# Designing a nanobody against a Fur family regulator

The target is a Fur family transcriptional regulator from Bacilli: MTTFDDALNHLREENIRITPQRIAILEFLANAKTHPTAEDIYRAIAVKFPGMSVATVYNNLRLFTEIGFVKEMNYGDASSRFDFHTDPHYHAICKQCGKIADFHYPGLEDVEMAAQQLTGYTISSHRLEVYGVCPDCQKGGNN

The starting nanobody, numbered sequentially, is: QVQLQESGGGLVQAGGSLRLSCAASGNTSGIYSYGWYRQAPGKEREFVAAIWALDFTSYADSVKGRFTISRDNAKNTVYLQMNSLKPEDTAVYYCASGFDEYWGQGTQVTVSS

Here is the predicted structure of the unmutated complex.
């Protein structure tokens, strides 16, 4: 999960204004033990922002998802759920020299939810390592 | 665990001022926001003011312009400066942290006419 400070840095990097409503949404996500809907967030903060609509909450969540630090998850016909996009970096390990390269691949973000559905476990994390031959070893040898 | 302790309540005449303090102790890491709520006898608890990260603030309409929330991060303390007090401001005032997970025991404010 991305920390609240990381979320603020993402907004600054994208030159997006930091507003009280955006702060409150990000603080809620940072403290959430669940994957809230836009309605859940709205109910938690609306009393503190007279006149704010649930549409305002959803539009900000959509912005954060488009930037890439929030992920949107769907359960069929249920309302979308939101959480910080964990910034996993995975490892590629050279089988010849042991060199490790970091990489990021966002297509794996749902594997934990799939594992929970298939096993009934409450899933907390995953890791992935791939093994191969690094570019230097490819150039320098016949394998 | 976070403990919140309010102080500064008391009896004050209408038109007067009072400053409430809320001292936070324990593991406050990950808590960026605090709020003040109040509950008058026979009424539901209502929101008064909140302070957010980067010291953004929000207020209930009934207190806007009269009350000011602030904090001193070095002392882990949140303040509520209450000016131009009215009898209808009479209530027990509670400090809460984050999204209302931790609450103080409350401090009584009584505004006499």
């Amino acid at each position: 999960m991305t920390t609240f400070d990381d979320a603020l840095n993402h907004l600054r990097e994208e030159n997006i204004r930091i507003t009280p409503q955006r702060i409150a949404i990000l603080e809620f996500l940072a403290n959430a033990k669940t994957h809230p809907t836009a309605e859940d967030i709205y109910r938690a903060i609306a009393v503190k922002f007279p006149g704010m609509s649930v549409a305002t909450v959803y539009n900000n969540l959509r912005l954060f998802t488009e930037i890439g630090f929030v992920k949107e998850m769907n359960y069929g016909d249920a309302s979308s759920r939101f959480d910080f996009h964990t910034d996993p970096h995975y490892h590629a390990i050279c089988k010849q020299c042991g060199k490790i390269a970091d990489f990021h691949y966002p297509g794996l973000e749902d594997v934990e939810m799939a594992a929970q559905q298939l096993t009934g476990y409450t899933i907390s994390s995953h890791r992935l390592e791939v093994y191969g031959v690094c570019p230097d070893c490819q150039k320098g040898g016949n394998n | 665990q976070v403990q919140l302790q309010e102080s500064g309540g008391g009896l004050v005449q209408a038109g007067g001022s009072l400053r409430l303090s809320c001292a936070a102790s324990g593991n406050t890491s990950g808590i960026y926001s605090y709020g003040w709520y109040r509950q008058a006898p026979g009424k539901e608890r209502e929101f008064v003011a909140a302070i957010w990260a980067l010291d953004f603030t929000s207020y209930a309409d009934s207190v806007k312009g009269r009350f000011t929330i602030s904090r001193d991060n070095a002392k882990n303390t949140v303040y509520l400066q209450m000016n131009s007090l009215k009898p209808e401001d009479t209530a027990v005032y509670y400090c809460a942290s984050g999204f209302d997970e931790y609450w103080g025991q409350g401090t009584q404010v009584t505004v006499s006419s």

All structures and binding outcomes here are computed predictions, not measurements.

## Design 1

Which direction does predicted binding move with G30D, Y32N and W52Y? Sharply downward, so the starting nanobody remains the working design.

In CDR1, Asp30 only grazes the target, as glycine did, while Asn32 keeps target Phe4 but loses Glu27. In CDR2, Tyr52 gains target Pro20 but gives up tryptophan's contacts with Ala24 and Lys48. The binder's Ala53 hydrogen bond and Asp100 salt bridge also disappear. No single substitution can be blamed.

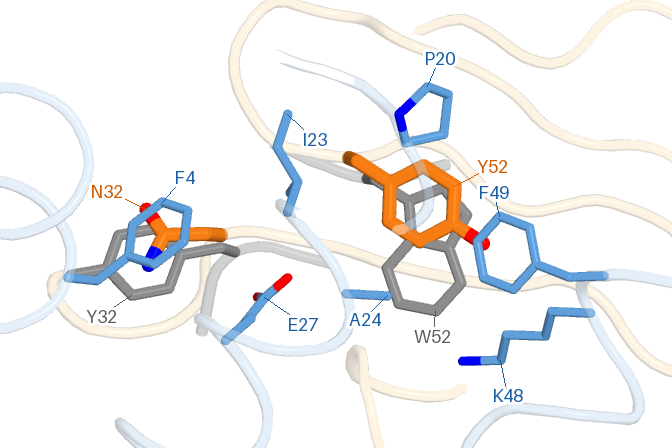
W52Y and Y32N near Phe4, Ile23, Glu27 and Phe49, with old side chains gray, new ones orange and target residues blue. Only one of the repeated predictions is pictured each time, with dashes for its possible hydrogen bonds; some don't hold up in repeat predictions, and the text doesn't count them.

## Design 2

Does S58R affect how the binder binds the target? It seems to: predicted binding weakens greatly, and the substitution is dropped.

Ser58 in CDR2 hydrogen-bonds to the backbone of target Lys48 and rests against Phe49. With arginine, the binder has no reliable placement. A long, positive side chain may fit poorly so near a lysine.

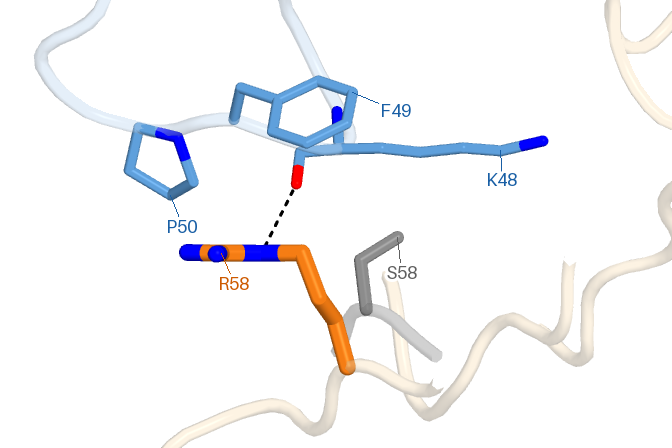
S58R beside target Lys48, Phe49 and Pro50.

## Design 3

Do S33D, F99L and E101K make this a better binder? Yes, by prediction, and this becomes the working design.

In CDR3, Leu99 retains phenylalanine's contacts with target Glu27 and Phe28 but not Ile45, and position 101 makes no lasting contact either way. In CDR1, Asp33 trades serine's hydrogen bond to Glu27 for a normally unfavorable meeting of negative charges. The binder's backbone hydrogen bond to Glu27 shifts from Ala53 to Tyr32. These contacts do not readily explain the gain.

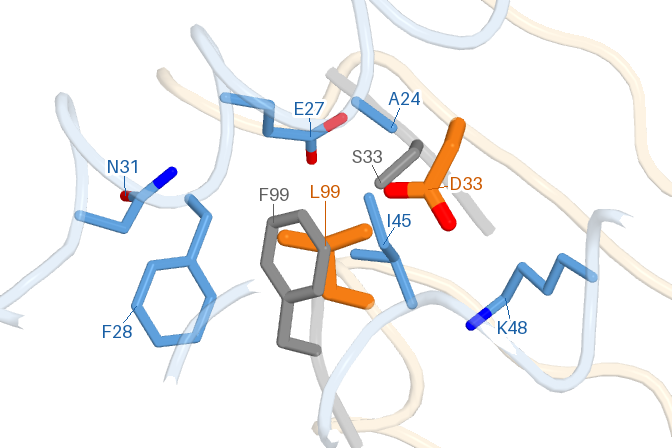
F99L and S33D near target Glu27, Phe28 and Ile45.

## Design 4

Does G30N sacrifice binding strength? No, predicted strength is about the same, and the working design keeps glycine.

Gly30 only brushes target Glu27 and Asn31, and asparagine brushes just Asn31, so little seems at stake here. Binder Tyr32 loses its backbone hydrogen bond without evident cost.

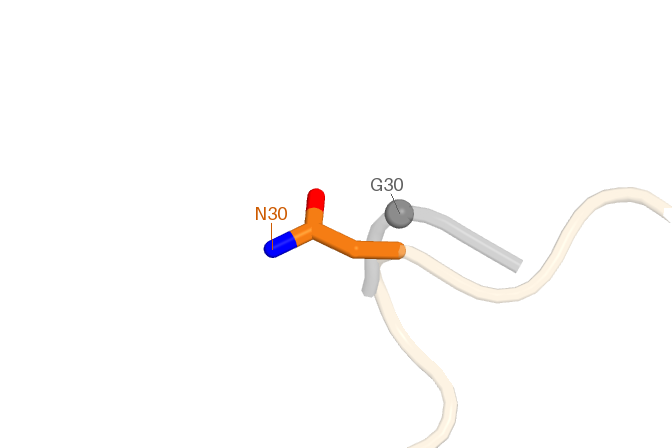
G30N, with no target residue close enough to be drawn.

## Design 5

Does the variant with D33S, G98R and L99W hold the target more tightly? Seemingly not; its predicted grip loosens drastically, and it is set aside.

No dependable complex emerges. Previously, binder Asp33, Gly98 and Leu99 all lay near target Glu27, with the leucine also against Phe28. Arginine and tryptophan add considerable CDR3 bulk that may crowd this helix, though their effects cannot be separated.

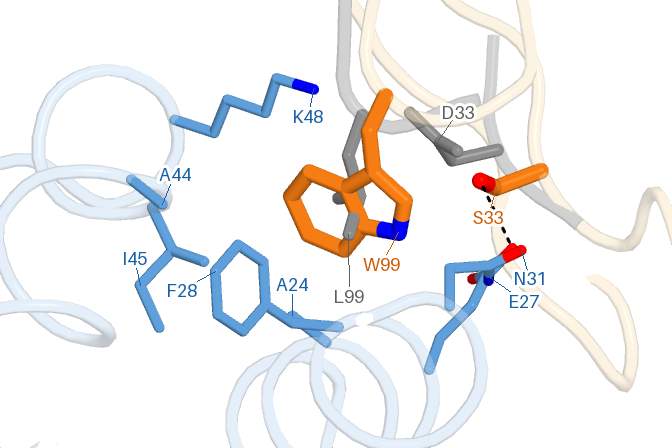
L99W and D33S near target Glu27, Phe28 and Asn31.

## Design 6

Which way does modelled binding move with S58T? Upward, and the working design adopts it.

Threonine preserves serine's hydrogen bond to the target's Lys48 backbone and its contact with Phe49, and now also reaches Pro20. Its extra methyl group probably fills a small nonpolar space while the hydroxyl stays engaged.

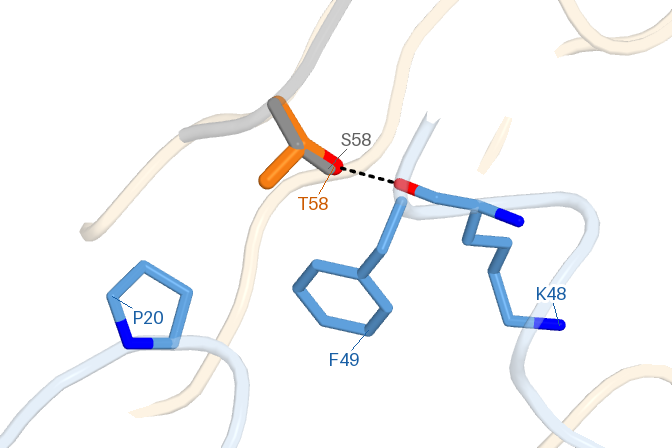
S58T among target Pro20, Lys48 and Phe49.

## Design 7

Do G30S and D100Y affect binding? They seem to: predicted binding falls steeply, and neither is kept.

In the working design, Gly30 now hydrogen-bonds through its backbone to target Asn31, and Asp100 in CDR3 forms a salt bridge with target Lys48. The variant cannot be placed with confidence. Tyrosine lacks the charge for that bridge, a plausible but unisolated cause.

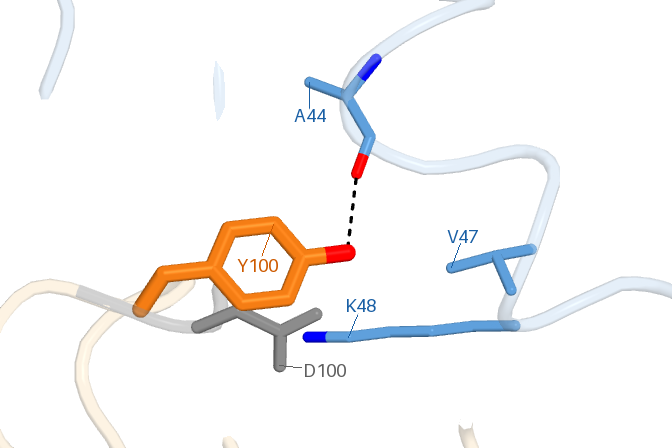
D100Y near target Ala44, Val47 and Lys48.

## Design 8

Do G30S, Y32W and L99S improve the binder? No, they are predicted to make it worse, so the working design stands.

Ser30 loses the hydrogen bond to target Asn31. Trp32 extends tyrosine's packing to target Thr2 and Ala30 but loses the backbone bond to Glu27. Ser99 exchanges leucine's packing against Glu27 and Phe28 for a hydrogen bond to Asn31. Elsewhere, binder Ala53 and Leu54 gain contacts, while framework Tyr37 leaves target Val47. The new contacts apparently fail to repay the losses.

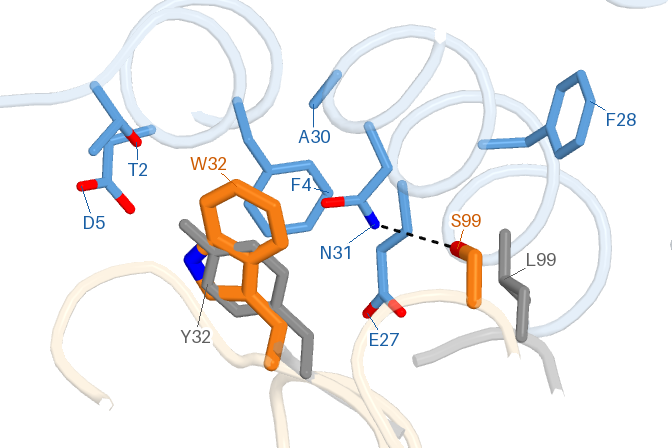
Y32W and L99S near target Phe4, Glu27, Phe28 and Asn31.

## Design 9

Does W52F cost binding strength? No, predicted strength is roughly preserved, and the working design retains tryptophan.

Phenylalanine still meets target Ala24, Lys48 and Phe49, exchanging Ile23 for Pro20. A smaller nonpolar ring appears sufficient for this largely hydrophobic patch.

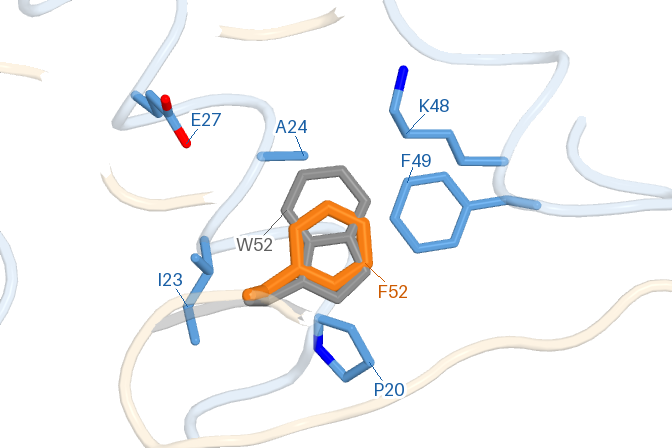
W52F among target Pro20, Ile23, Ala24, Lys48 and Phe49.

## Design 10

Does the variant with Y32W, F56S and D100W grip more tightly? Seemingly not; its predicted hold is far looser, and it is discarded.

No convincing binding position is found. The substitutions disturb separate sites at once: Tyr32 against target Phe4 and Glu27, CDR2's Phe56 against target Ile18, Pro20 and Ile23, and Asp100 paired with target Lys48. Any of them could contribute.

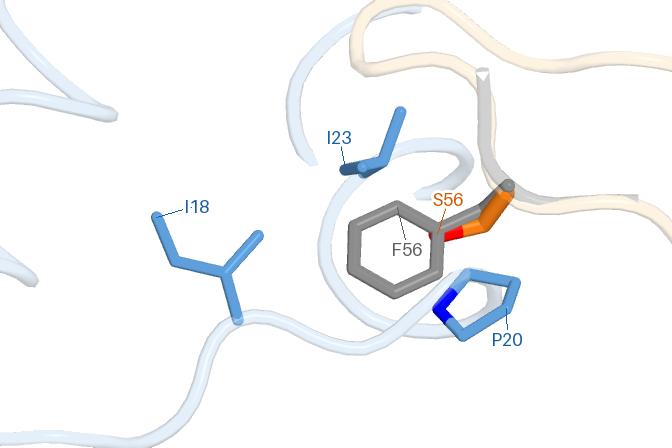
F56S near target Ile18, Pro20 and Ile23, with the variant laid onto the earlier design's pose.

## Design 11

Where does predicted binding go with F56S and Y59W? Upward, and both enter the working design.

Ser56 keeps only Pro20 of phenylalanine's target partners, while Trp59, also in CDR2, skims target Pro50 just as tyrosine did. Binder Trp52 gains contact with Pro20, perhaps because the loop settles differently. Neither substitution can take sole credit, but a ring at position 56 appears dispensable.

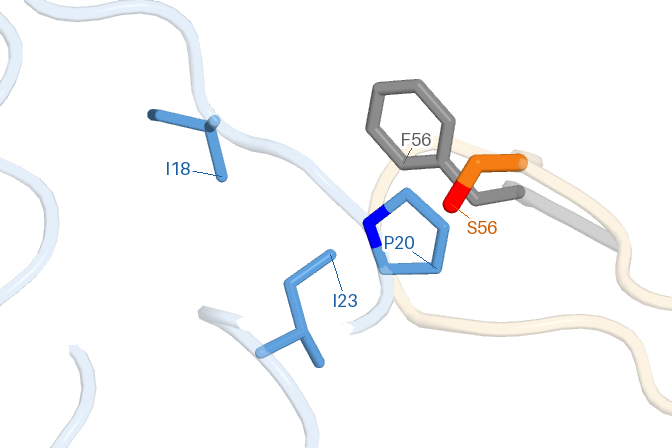
F56S beside target Ile18, Pro20 and Ile23.

## Design 12

Does D33S change how well the binder binds? It doesn't appear to in the prediction, so Asp33 stays.

Serine replaces the like-charge encounter with hydrogen bonding to target Glu27. Meanwhile, binder Lys101 approaches the similarly charged target Lys33, and binder Ala53 leaves target Ile23. These changes may cancel out, and the tie suggests aspartate is not essential to design 3's gain.

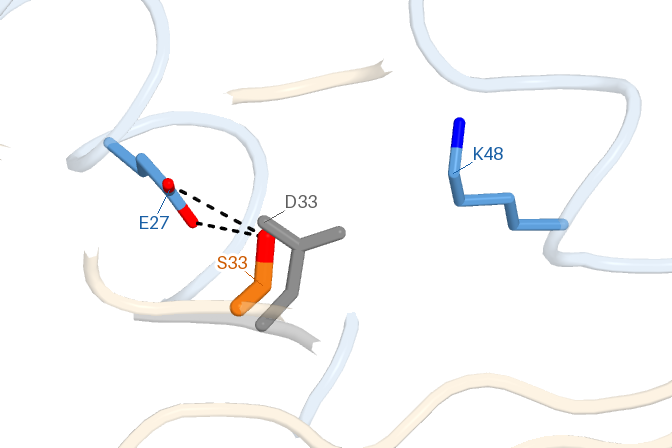
D33S near target Glu27 and Lys48.

## Design 13

Does G98E make a better binder? No, a much worse one by prediction, and glycine remains.

Gly98 lies at the edge of contact with target Glu27, whereas glutamate merely grazes Asn31. The backbone hydrogen bonds from binder Gly30 and Tyr32 vanish, as does Ala53's contact with target Ile23. Added bulk, possibly aggravated by negative charge near Glu27, may displace the neighboring loops. Crowding would also fit the arginine in design 5.

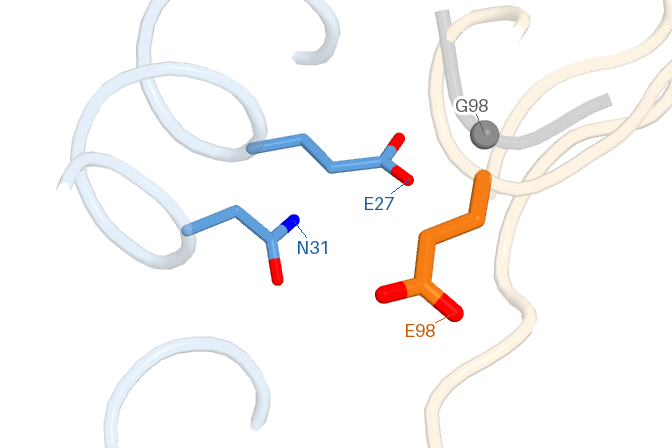
G98E near target Glu27 and Asn31.

## Design 14

Does W52Y alone sacrifice binding strength? Yes, a great deal of predicted strength, so tryptophan stays.

Tyrosine keeps target Pro20, Ile23 and Phe49 but loses Ala24 and Lys48, as in design 1. Since phenylalanine is tolerated in design 9, albeit in an earlier background, the likely problem is the polar hydroxyl rather than ring size.

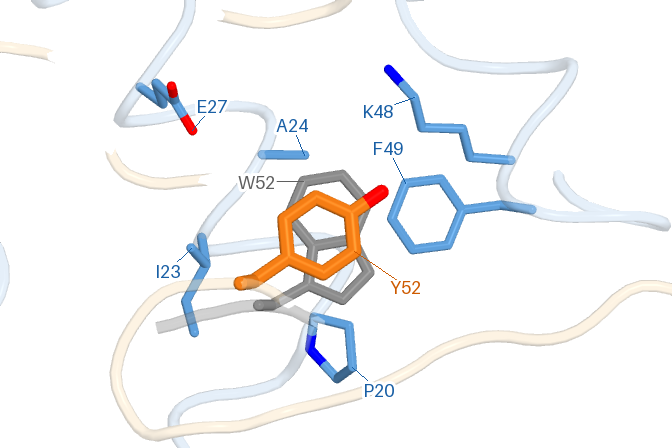
W52Y among target Pro20, Ile23, Ala24, Lys48 and Phe49.

## Design 15

Does the variant with T58V and D100Y hold on more tightly? Seemingly not; its predicted grip weakens severely, and the working design is unchanged.

The complex has no trustworthy arrangement. Valine resembles threonine but lacks the hydroxyl for bonding to the target's Lys48 backbone, and tyrosine cannot replace Asp100's salt bridge to the same lysine. Losing both polar links plausibly explains the drop.

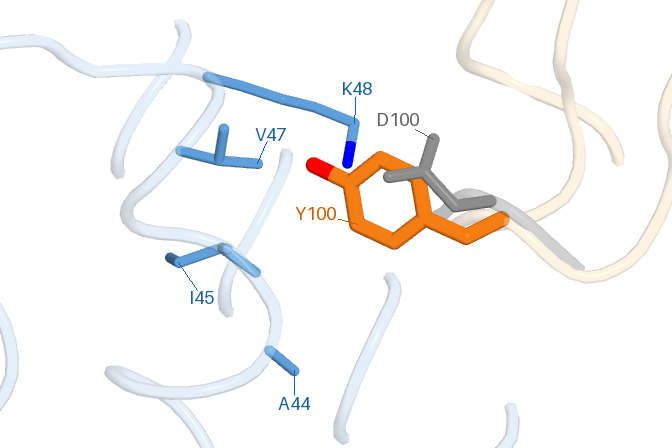
D100Y near target Ile45, Val47 and Lys48, with the variant laid onto the earlier design's pose.

## What the target wants

Design 11 is the best overall, with a confidently modelled interface and predicted binding far above the start. It carries S33D, F56S, S58T, Y59W, F99L and E101K: QVQLQESGGGLVQAGGSLRLSCAASGNTSGIYDYGWYRQAPGKEREFVAAIWALDSTTWADSVKGRFTISRDNAKNTVYLQMNSLKPEDTAVYYCASGLDKYWGQGTQVTVSS

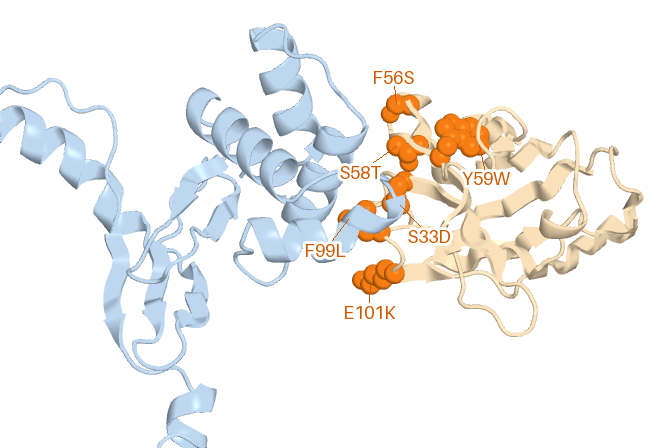
The final complex, with the target pale blue, the binder pale orange and side chains that differ from the start as orange spheres.

The predictions favor a nonpolar aromatic, tryptophan or phenylalanine, at binder position 52, covering the target patch around Pro20, Ala24 and Phe49. Around target Lys48, they favor a small hydroxyl-bearing residue at 58, preferably threonine, and aspartate at 100, supported by framework Tyr37 and Phe47. Along the target's Glu27 helix, the favored design has Tyr32, the hydrophobic Leu99 and glycine at 98. Position 33 accepts serine or aspartate, and 56 can be small.

The predictions disfavor tyrosine at 52, arginine at 58 and glutamate at 98. Every variant with an aromatic in place of Asp100 also fares far worse, although each carries other substitutions too.